Engineer: The surface this nanobody covers combines helices, a short strand and loops, with an exposed tryptophan among acidic side chains. It belongs to a fatty acyl-CoA reductase from Cannabis sativa.

The target sequence is: MELGDLVEYLENKTILITGGAGFVAKMFVEKILRTQPNVKKLYVLLRPSQCNSPPQRFQTQVMEKELFRLLRAKWGKEFDSFIWERVEAVGGDISDENLGIKDAILRDHMFKHIDFIVNCAATTDFFERYNYNKLLLYYLRIIIYIYIY

The starting nanobody is: QVQLQESGGGLVQAGGSLRLSCAASGRTSSIYAMGWFRQAPGKEREFVATIILRDGNTYYTDSVKGRFTISRDNAKNTVYLQMNSLKPDDTAVYYCAASPQSGSSLPREDYYLYWGQGTQVTVSS

Backbone model:
């Protein structure tokens, strides 16, 4: 697969990223936003916390980290709006039924519009429940792209 | 960061009206939606209304439709909640909330990143 083909893969795509604020998930989110700014939406699944909402956790545990320094430098005062136009932090857990998403309206909307799932969590049970034939192939292509660049 | 300040709460007789205001300050250009939640004593905080700042689209919980109107003044970074035909059941602390997320589930409390201190609304029978 040529790099040009990979770079165009995510234009106008909706992606679910599991593993939340973990190291691999942060790398995926940063790389996608930096190299694929025309992605439509990134849903980032974050385990529930009594102290912080999902967007608060995403802001403090992901957006403010050193890993995002290149995006902050590129977008300047537009950095926050660039991220939030593309990212929605969602409370849930990949190990739970329906990803632990209690809100039926949000859940149905997400599943209707998701094109790809990038599983940065330890479990593979999710893939069996949703039968995404091409998911593993896209997952591997995204990982290869991130590690090569 | 964003700070939210509510005003306009108070005591009103049933059938009366109040207008709540919420002024946003700080990094307000990142705000996608602003809205109102309320919490009655002994109950969970519940969604009331929200407005998307860019296009003016509004969303209401069913119990306030036709009685409450949310509006915006983007020049002042302020949203308003006009509350008409008030009922004792509307008695609560009303909280302003704002989110930077261009999300699809605006009634959810956990999508709002910024919160005000709350303003008391009491509707006497």
């Amino acid at each position: 697969m040529e790099l040009g083909d990979l770079v165009e893969y995510l234009e106008n795509k909706t992606i679910l990223i599991t593993g939340g604020a973990g190291f691999v998930a942060k790398m995926f989110v940063e790389k996608i936003l930096r190299t694929q700014p025309n992605v439509k939406k990134l849903y980032v699944l974050l385990r529930p916390s009594q102290c912080n909402s999902p967007p608060q956790r995403f802001q403090t545990q992901v957006m403010e980290k050193e890993l995002f320094r290149l995006l902050r430098a590129k977008w300047g005062k537009e950095f926050d709006s660039f991220i939030w136009e593309r990212v929605e932090a969602v409370g849930g857990d990949i190990s739970d039924e329906n990803l632990g998403i209690k809100d039926a309206i949000l859940r149905d909307h997400m599943f209707k519009h998701i094109d790809f799932i990038v599983n940065c969590a330890a479990t593979t049970d999710f893939f069996e429940r949703y039968n995404y034939n091409k998911l593993l192939l896209y997952y591997l292509r995204i990982i290869i792209y991130i590690y090569i660049y | 960061q964003v700070q939210l300040q509510e005003s306009g709460g108070g005591l009103v007789q049933a059938g009366g009206s109040l207008r709540l205001s919420c002024a946003a300050s700080g990094r307000t250009s990142s705000i996608y939606a602003m809205g109102w939640f309320r919490q009655a004593p002994g109950k969970e905080r519940e969604f009331v209304a929200t407005i998307i700042l860019r296009d003016g689209n509004t969303y209401y919980t069913d119990s306030v439709k036709g009685r409450f109107t949310i509006s915006r003044d983007n020049a002042k970074n302020t949203v308003y909640l006009q509350m008409n035909s008030l009922k004792p059941d509307d008695t609560a602390v009303y909280y302003c909330a704002a989110s930077p997320q261009s999300g699809s589930s605006l009634p959810r409390e956990d999508y709002y990143l910024y919160w005000g201190q709350g303003t008391q609304v009491t509707v006497s029978s």

Analyst: All structures and outcomes here come from computed predictions, not measurements. Numbering is sequential along each chain, without an antibody scheme. Initially, the binder's CDR3 loop makes most contacts, while Arg27 in CDR1 forms a salt bridge with target Asp80.

Engineer: What do Pro100Ile and Arg108Asn do together in CDR3?

Analyst: The pair is predicted to be deleterious. Binder Pro100 originally rests on target Trp84, and Arg108 on target Asp103. The mutant has no reliable placement, and neither substitution can be singled out.

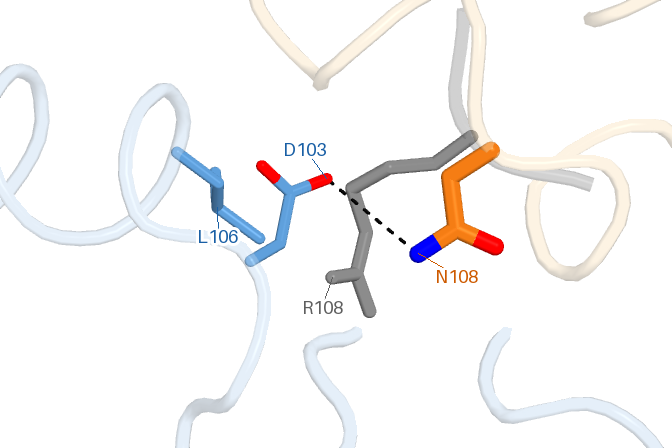
Arg108Asn is shown with the old side chain gray, the new one orange, and target Asp103 and Leu106 blue. Here and below, any dashes link polar atoms that lie close in one sampled model; only those that persist from model to model count as bonds in the text.

Engineer: How about Arg27Leu, Gly103Arg and Leu113Ile?

Analyst: They are predicted to be strongly deleterious. Leucine cannot keep the salt bridge to target Asp80, arginine adds bulk near target Glu88, and isoleucine reshapes a side chain lying against target Pro55 and Gln56. Any could matter, but the resulting pose is uncertain.

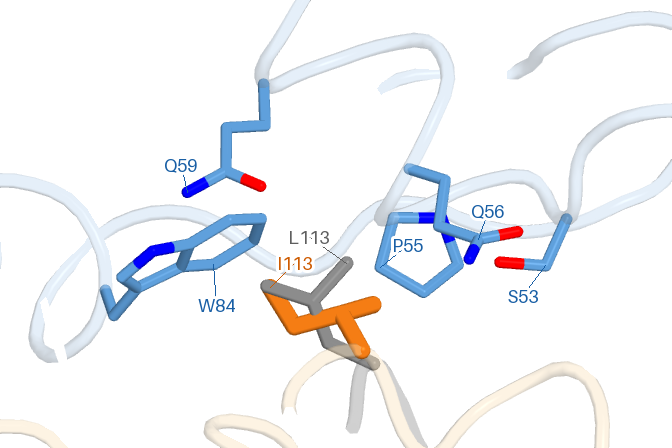
Leu113Ile appears with target Pro55, Gln56, Gln59 and Trp84.

Engineer: And Gly103Pro with Leu113Ser?

Analyst: The prediction is strongly deleterious, with no dependable pose. Proline restricts a formerly flexible backbone, while serine offers little nonpolar surface to target Pro55 and Gln56. Either could be responsible.

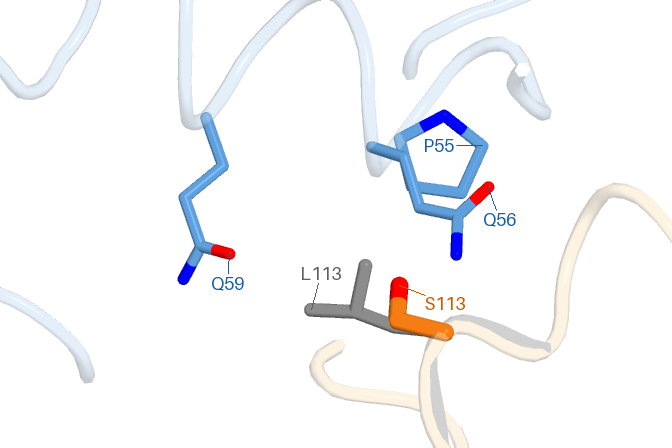
Leu113Ser is laid onto the earlier pose beside target Pro55, Gln56 and Gln59.

Engineer: What does Tyr111Leu do alone in CDR3?

Analyst: It is predicted to be deleterious, so the starting design remains the running best. The tyrosine lies against target Leu106, whereas the mutant cannot be placed confidently. Hydrophobicity alone seems insufficient here.

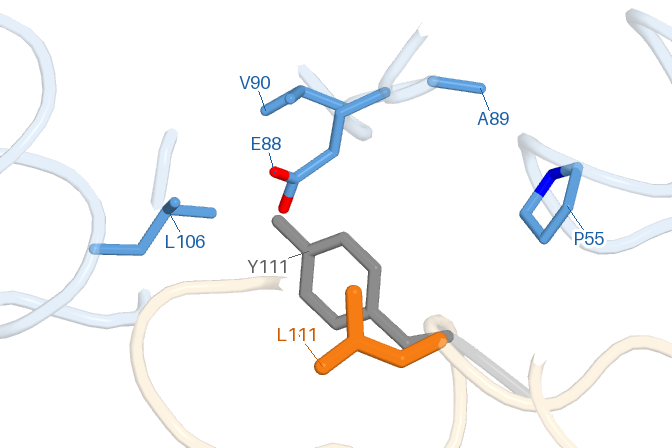
Tyr111Leu is drawn with target Pro55, Glu88 and Leu106.

Engineer: What about Pro107Glu with Tyr111Arg?

Analyst: This pair is predicted to be beneficial and becomes the running best. Binder position 111 trades its contact with target Leu106 for a salt bridge to target Glu88. In CDR1, Ser29 gains a hydrogen bond to target Ser81 and Ser30 meets target Asp80, although binder Asp110 leaves target Pro54. The charge pairing is a plausible cause, but position 107, without a steady contact before or after, could influence loop shape.

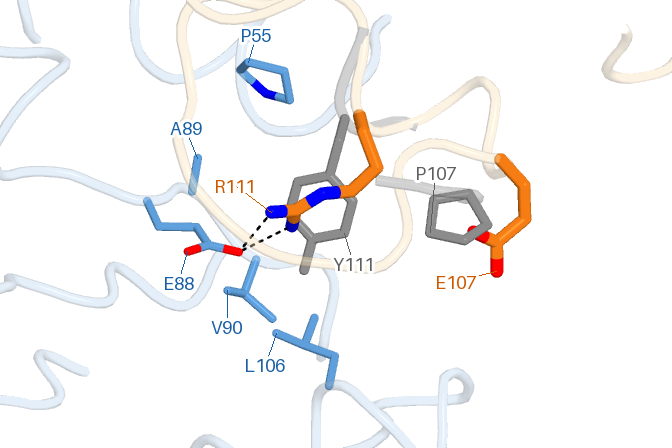
Tyr111Arg and Pro107Glu appear with target Glu88 and Leu106.

Engineer: On that background, what does Ser30Tyr do?

Analyst: It is predicted to be beneficial and is carried forward. Serine touches only target Asp80, while tyrosine also reaches target Ser81 and Trp84, suggesting that the ring covers this helix better. Binder Arg27 meanwhile switches from target Asp80 to Glu78 and the Lys77 backbone.

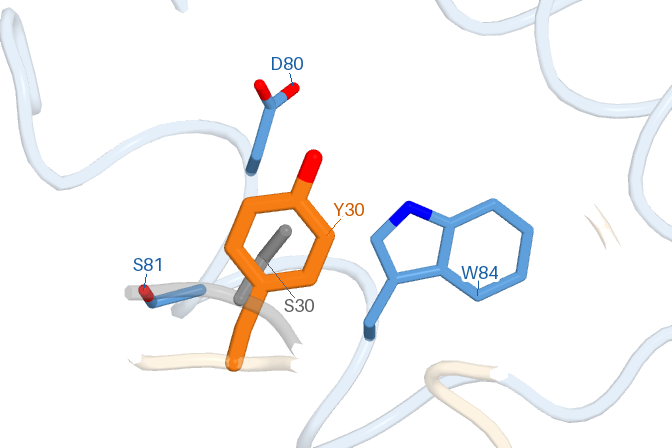
Ser30Tyr is shown beside target Asp80, Ser81 and Trp84.

Engineer: How do Ser104Ile and Asp110Trp fare in CDR3?

Analyst: They come out neutral in the prediction and are not kept. Isoleucine extends from target Ile105 to Leu106 and His109. Binder Asp110 is back against target Pro54 in the running best, and tryptophan adds target Leu106. However, binder Glu107 approaches the like-charged target Asp103, and binder Tyr112 loses a backbone hydrogen bond to target Ser53. Gains and losses may cancel.

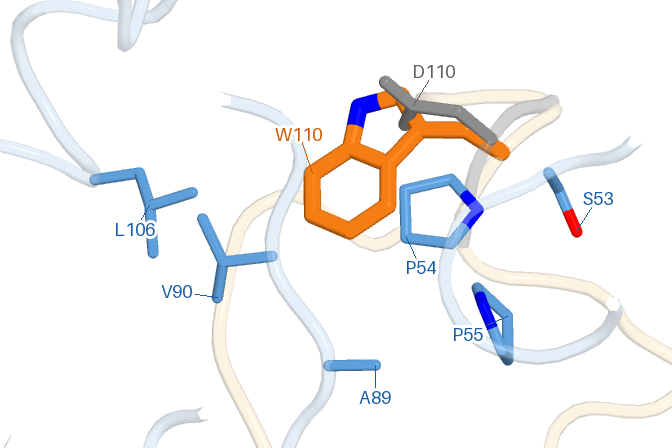
Asp110Trp appears with target Ser53, Pro54 and Leu106.

Engineer: And Gln101Tyr, in the same loop?

Analyst: That is predicted to be neutral, leaving the running best unchanged. Both residues sit against target Pro55, Trp84 and Glu88 and hydrogen-bond to the backbone of target Ala89. A new salt bridge from binder Arg108 to target Asp103 brings no evident advantage.

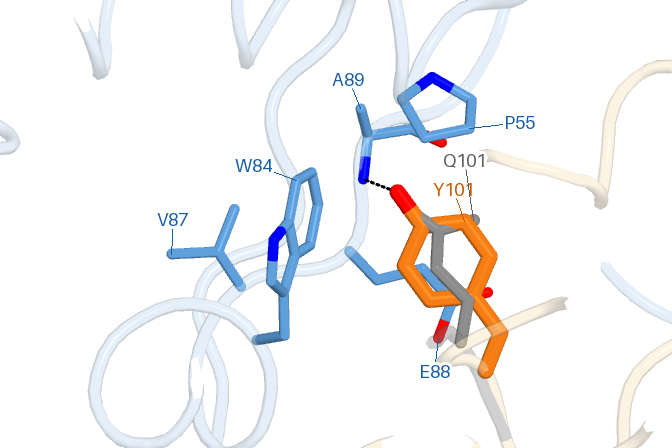
Gln101Tyr is drawn among target Pro55, Trp84, Glu88 and Ala89.

Engineer: What happens with Tyr30Ser, Ser105Thr and Arg111Tyr?

Analyst: This mutant is predicted to be strongly deleterious. Binder position 30 loses target Ser81 and Trp84, and position 111 loses its salt bridge to target Glu88. Threonine touches target Asp103 and Leu106 but lacks serine's hydrogen bond to the aspartate. The reversions probably cost something, though their share is unresolved.

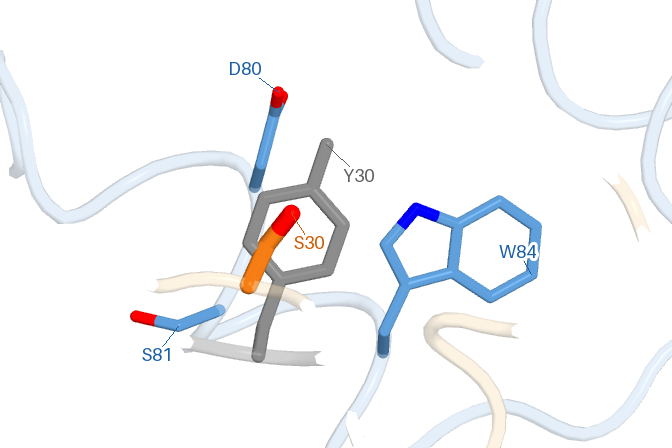
Tyr30Ser appears beside target Asp80, Ser81 and Trp84.

Engineer: What about Asp110His with Leu113Ser?

Analyst: A strongly deleterious effect is predicted, without a trustworthy pose. In the running best, binder Asp110 touches target Pro54, while Leu113 nestles among target Pro55, Gln56, Gln59 and Trp84. Serine probably underfills that site, though histidine may contribute too.

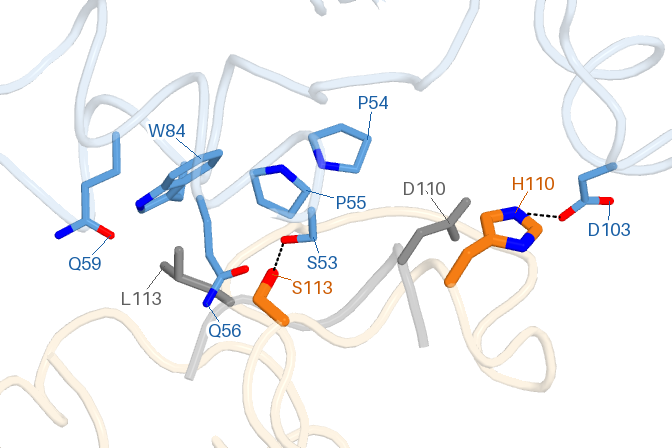
Leu113Ser and Asp110His are shown with target Pro54, Pro55, Gln56 and Trp84.

Engineer: And Ser102Ala with Leu113Val?

Analyst: These are predicted to be strongly deleterious. Binder position 102 only grazes target Lys41 and Glu88 either way. Valine keeps the backbone hydrogen bond to target Gln56 but loses target Gln59 and Trp84, suggesting that leucine's reach matters. The salt bridge from binder Arg27 to target Glu78 also disappears.

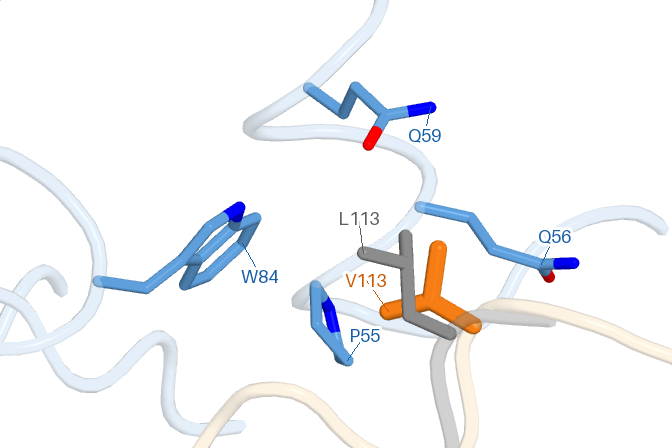
Leu113Val is drawn with target Pro55, Gln56, Gln59 and Trp84.

Engineer: What does Ser102Tyr do by itself?

Analyst: It is predicted to be deleterious. The ring finds target Glu85, but binder Arg27 loses target Glu78, and binder Glu107 nears target Asp103. The new contact may not repay those poorer charge interactions.

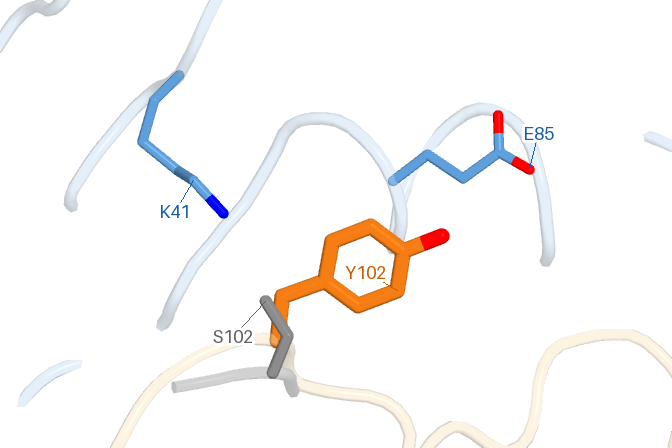
Ser102Tyr appears with target Lys41 and Glu85.

Engineer: How about Tyr30Lys?

Analyst: The prediction is strongly deleterious, and the binder's placement becomes uncertain. Lysine might seem suited to target Asp80, but it lacks the ring that also covers target Ser81 and Trp84. Broad packing appears more useful here than positive charge.

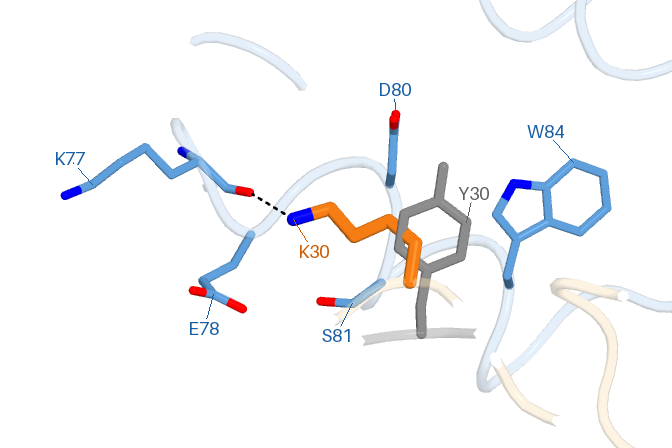
Tyr30Lys is shown with target Glu78, Asp80, Ser81 and Trp84.

Engineer: And Gln101Leu with Tyr112Ser?

Analyst: Together they are predicted to be strongly deleterious. Leucine's side chain cannot hydrogen-bond to target Ala89. Binder Tyr112 bonds to target Ser53 through its backbone, which its ring may help position. With no reliable pose, both explanations are tentative.

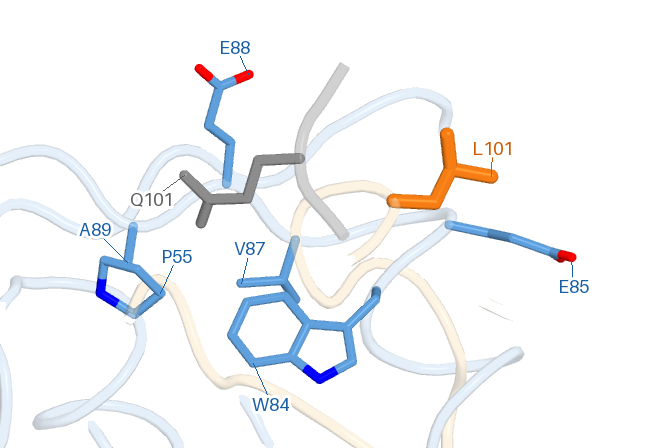
Gln101Leu is laid onto the earlier pose among target Pro55, Trp84, Glu88 and Ala89.

Engineer: What about Gln101Tyr, Arg108Ser and Glu109Pro?

Analyst: The combination is predicted to be beneficial and becomes the running best. Tyrosine preserves glutamine's contacts, serine gives up target Asp103, and position 109 still only brushes target Ser53. Since Gln101Tyr alone is neutral, at least one of its companions seems necessary. The contacts do not explain the gain.

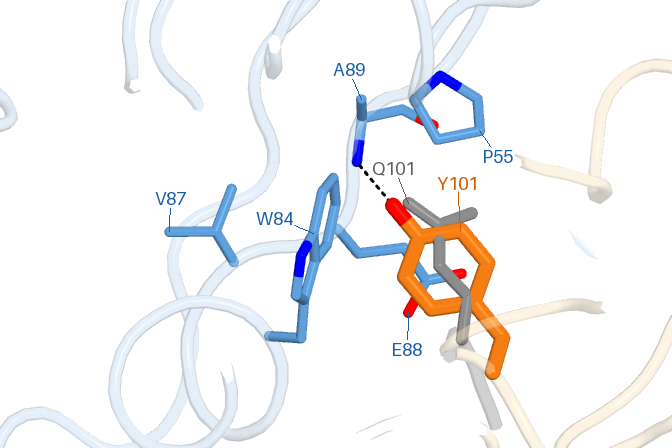
Gln101Tyr appears among target Pro55, Trp84, Glu88 and Ala89.

Engineer: From there, what does Tyr101His do?

Analyst: Histidine is predicted to be beneficial and is kept. It retains the packing against target Pro55, Trp84 and Glu88 and the hydrogen bond to target Ala89. Binder Gln1 gains a backbone hydrogen bond to target Asp80, and binder Arg27 regains target Glu78. The smaller ring may let the nanobody settle better.

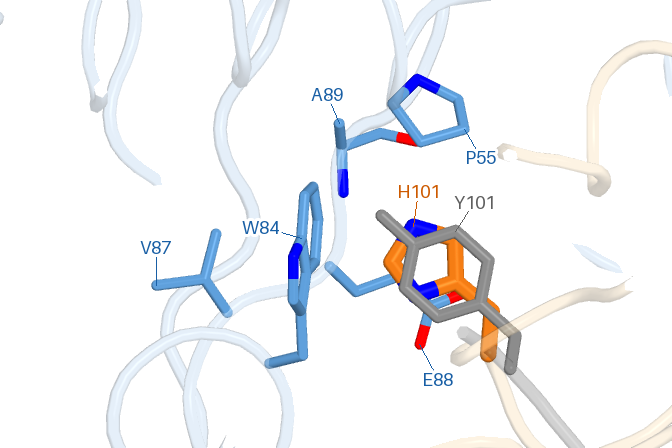
Tyr101His is drawn with target Pro55, Trp84, Glu88 and Ala89.

Engineer: How do Asp110Phe, Leu113Ala and Tyr114Phe fare?

Analyst: They are predicted to be strongly deleterious. Binder position 110 still touches target Pro54, but alanine retains only target Pro55, and removing the hydroxyl at 114 eliminates a hydrogen bond to target Gln59. Both losses plausibly contribute.

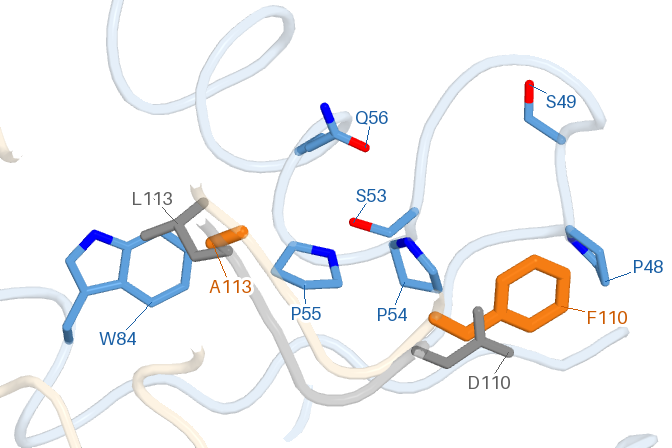
Leu113Ala and Asp110Phe appear with target Pro54, Pro55, Gln56 and Trp84.

Engineer: And Leu113Pro alone?

Analyst: It is predicted to be strongly deleterious, leaving no dependable pose. Proline lacks leucine's reach and constrains the backbone, so it could disrupt both the packing and the backbone hydrogen bond to target Gln56.

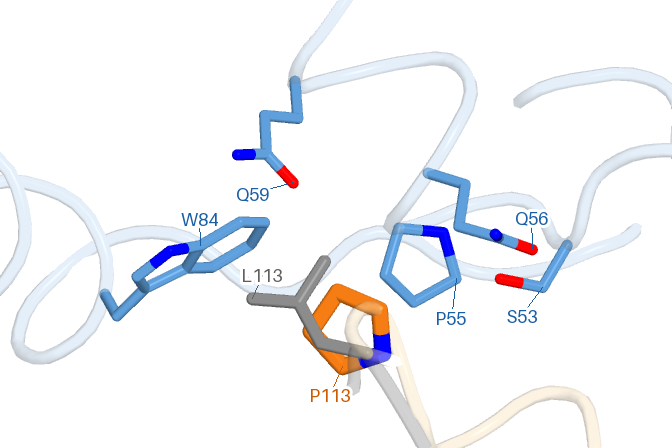
Leu113Pro is shown beside target Pro55, Gln56, Gln59 and Trp84.

Engineer: Which design is best overall?

Analyst: The one carrying Ser30Tyr, Gln101His, Pro107Glu, Arg108Ser, Glu109Pro and Tyr111Arg. It is predicted to be far better than the start, with a confidently modelled interface.

Its sequence is: QVQLQESGGGLVQAGGSLRLSCAASGRTSYIYAMGWFRQAPGKEREFVATIILRDGNTYYTDSVKGRFTISRDNAKNTVYLQMNSLKPDDTAVYYCAASPHSGSSLESPDRYLYWGQGTQVTVSS

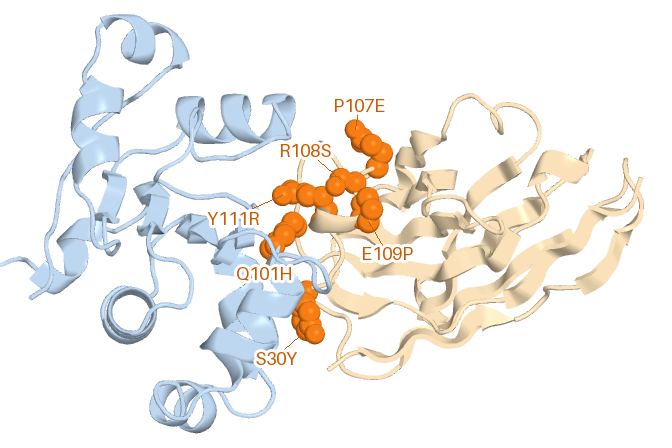
The final complex shows the target in pale blue and the binder in pale orange, with side chains that differ from the start as orange spheres.

Engineer: So what does this target want from a binder?

Analyst: The predictions favor surrounding target Trp84 with binder Tyr30, Pro100, His101 and Leu113. Position 30 prefers an aromatic ring to serine or lysine. Position 101 suits a side chain that both packs and hydrogen-bonds to the target Ala89 backbone, with histidine doing best. Position 113 favors leucine: every mutant replacing it fares far worse, although only proline is tested alone.

Around that core, the favored design pairs binder Arg111 with target Glu88 and binder Arg27 with target Glu78. Binder Ser29, Ser105 and Tyr114 hydrogen-bond to target Ser81, Asp103 and Gln59, respectively. The predictions argue against shortening binder Leu113, placing leucine at 111, or adding bulk at 102, 104 or 110 merely to touch more of the target.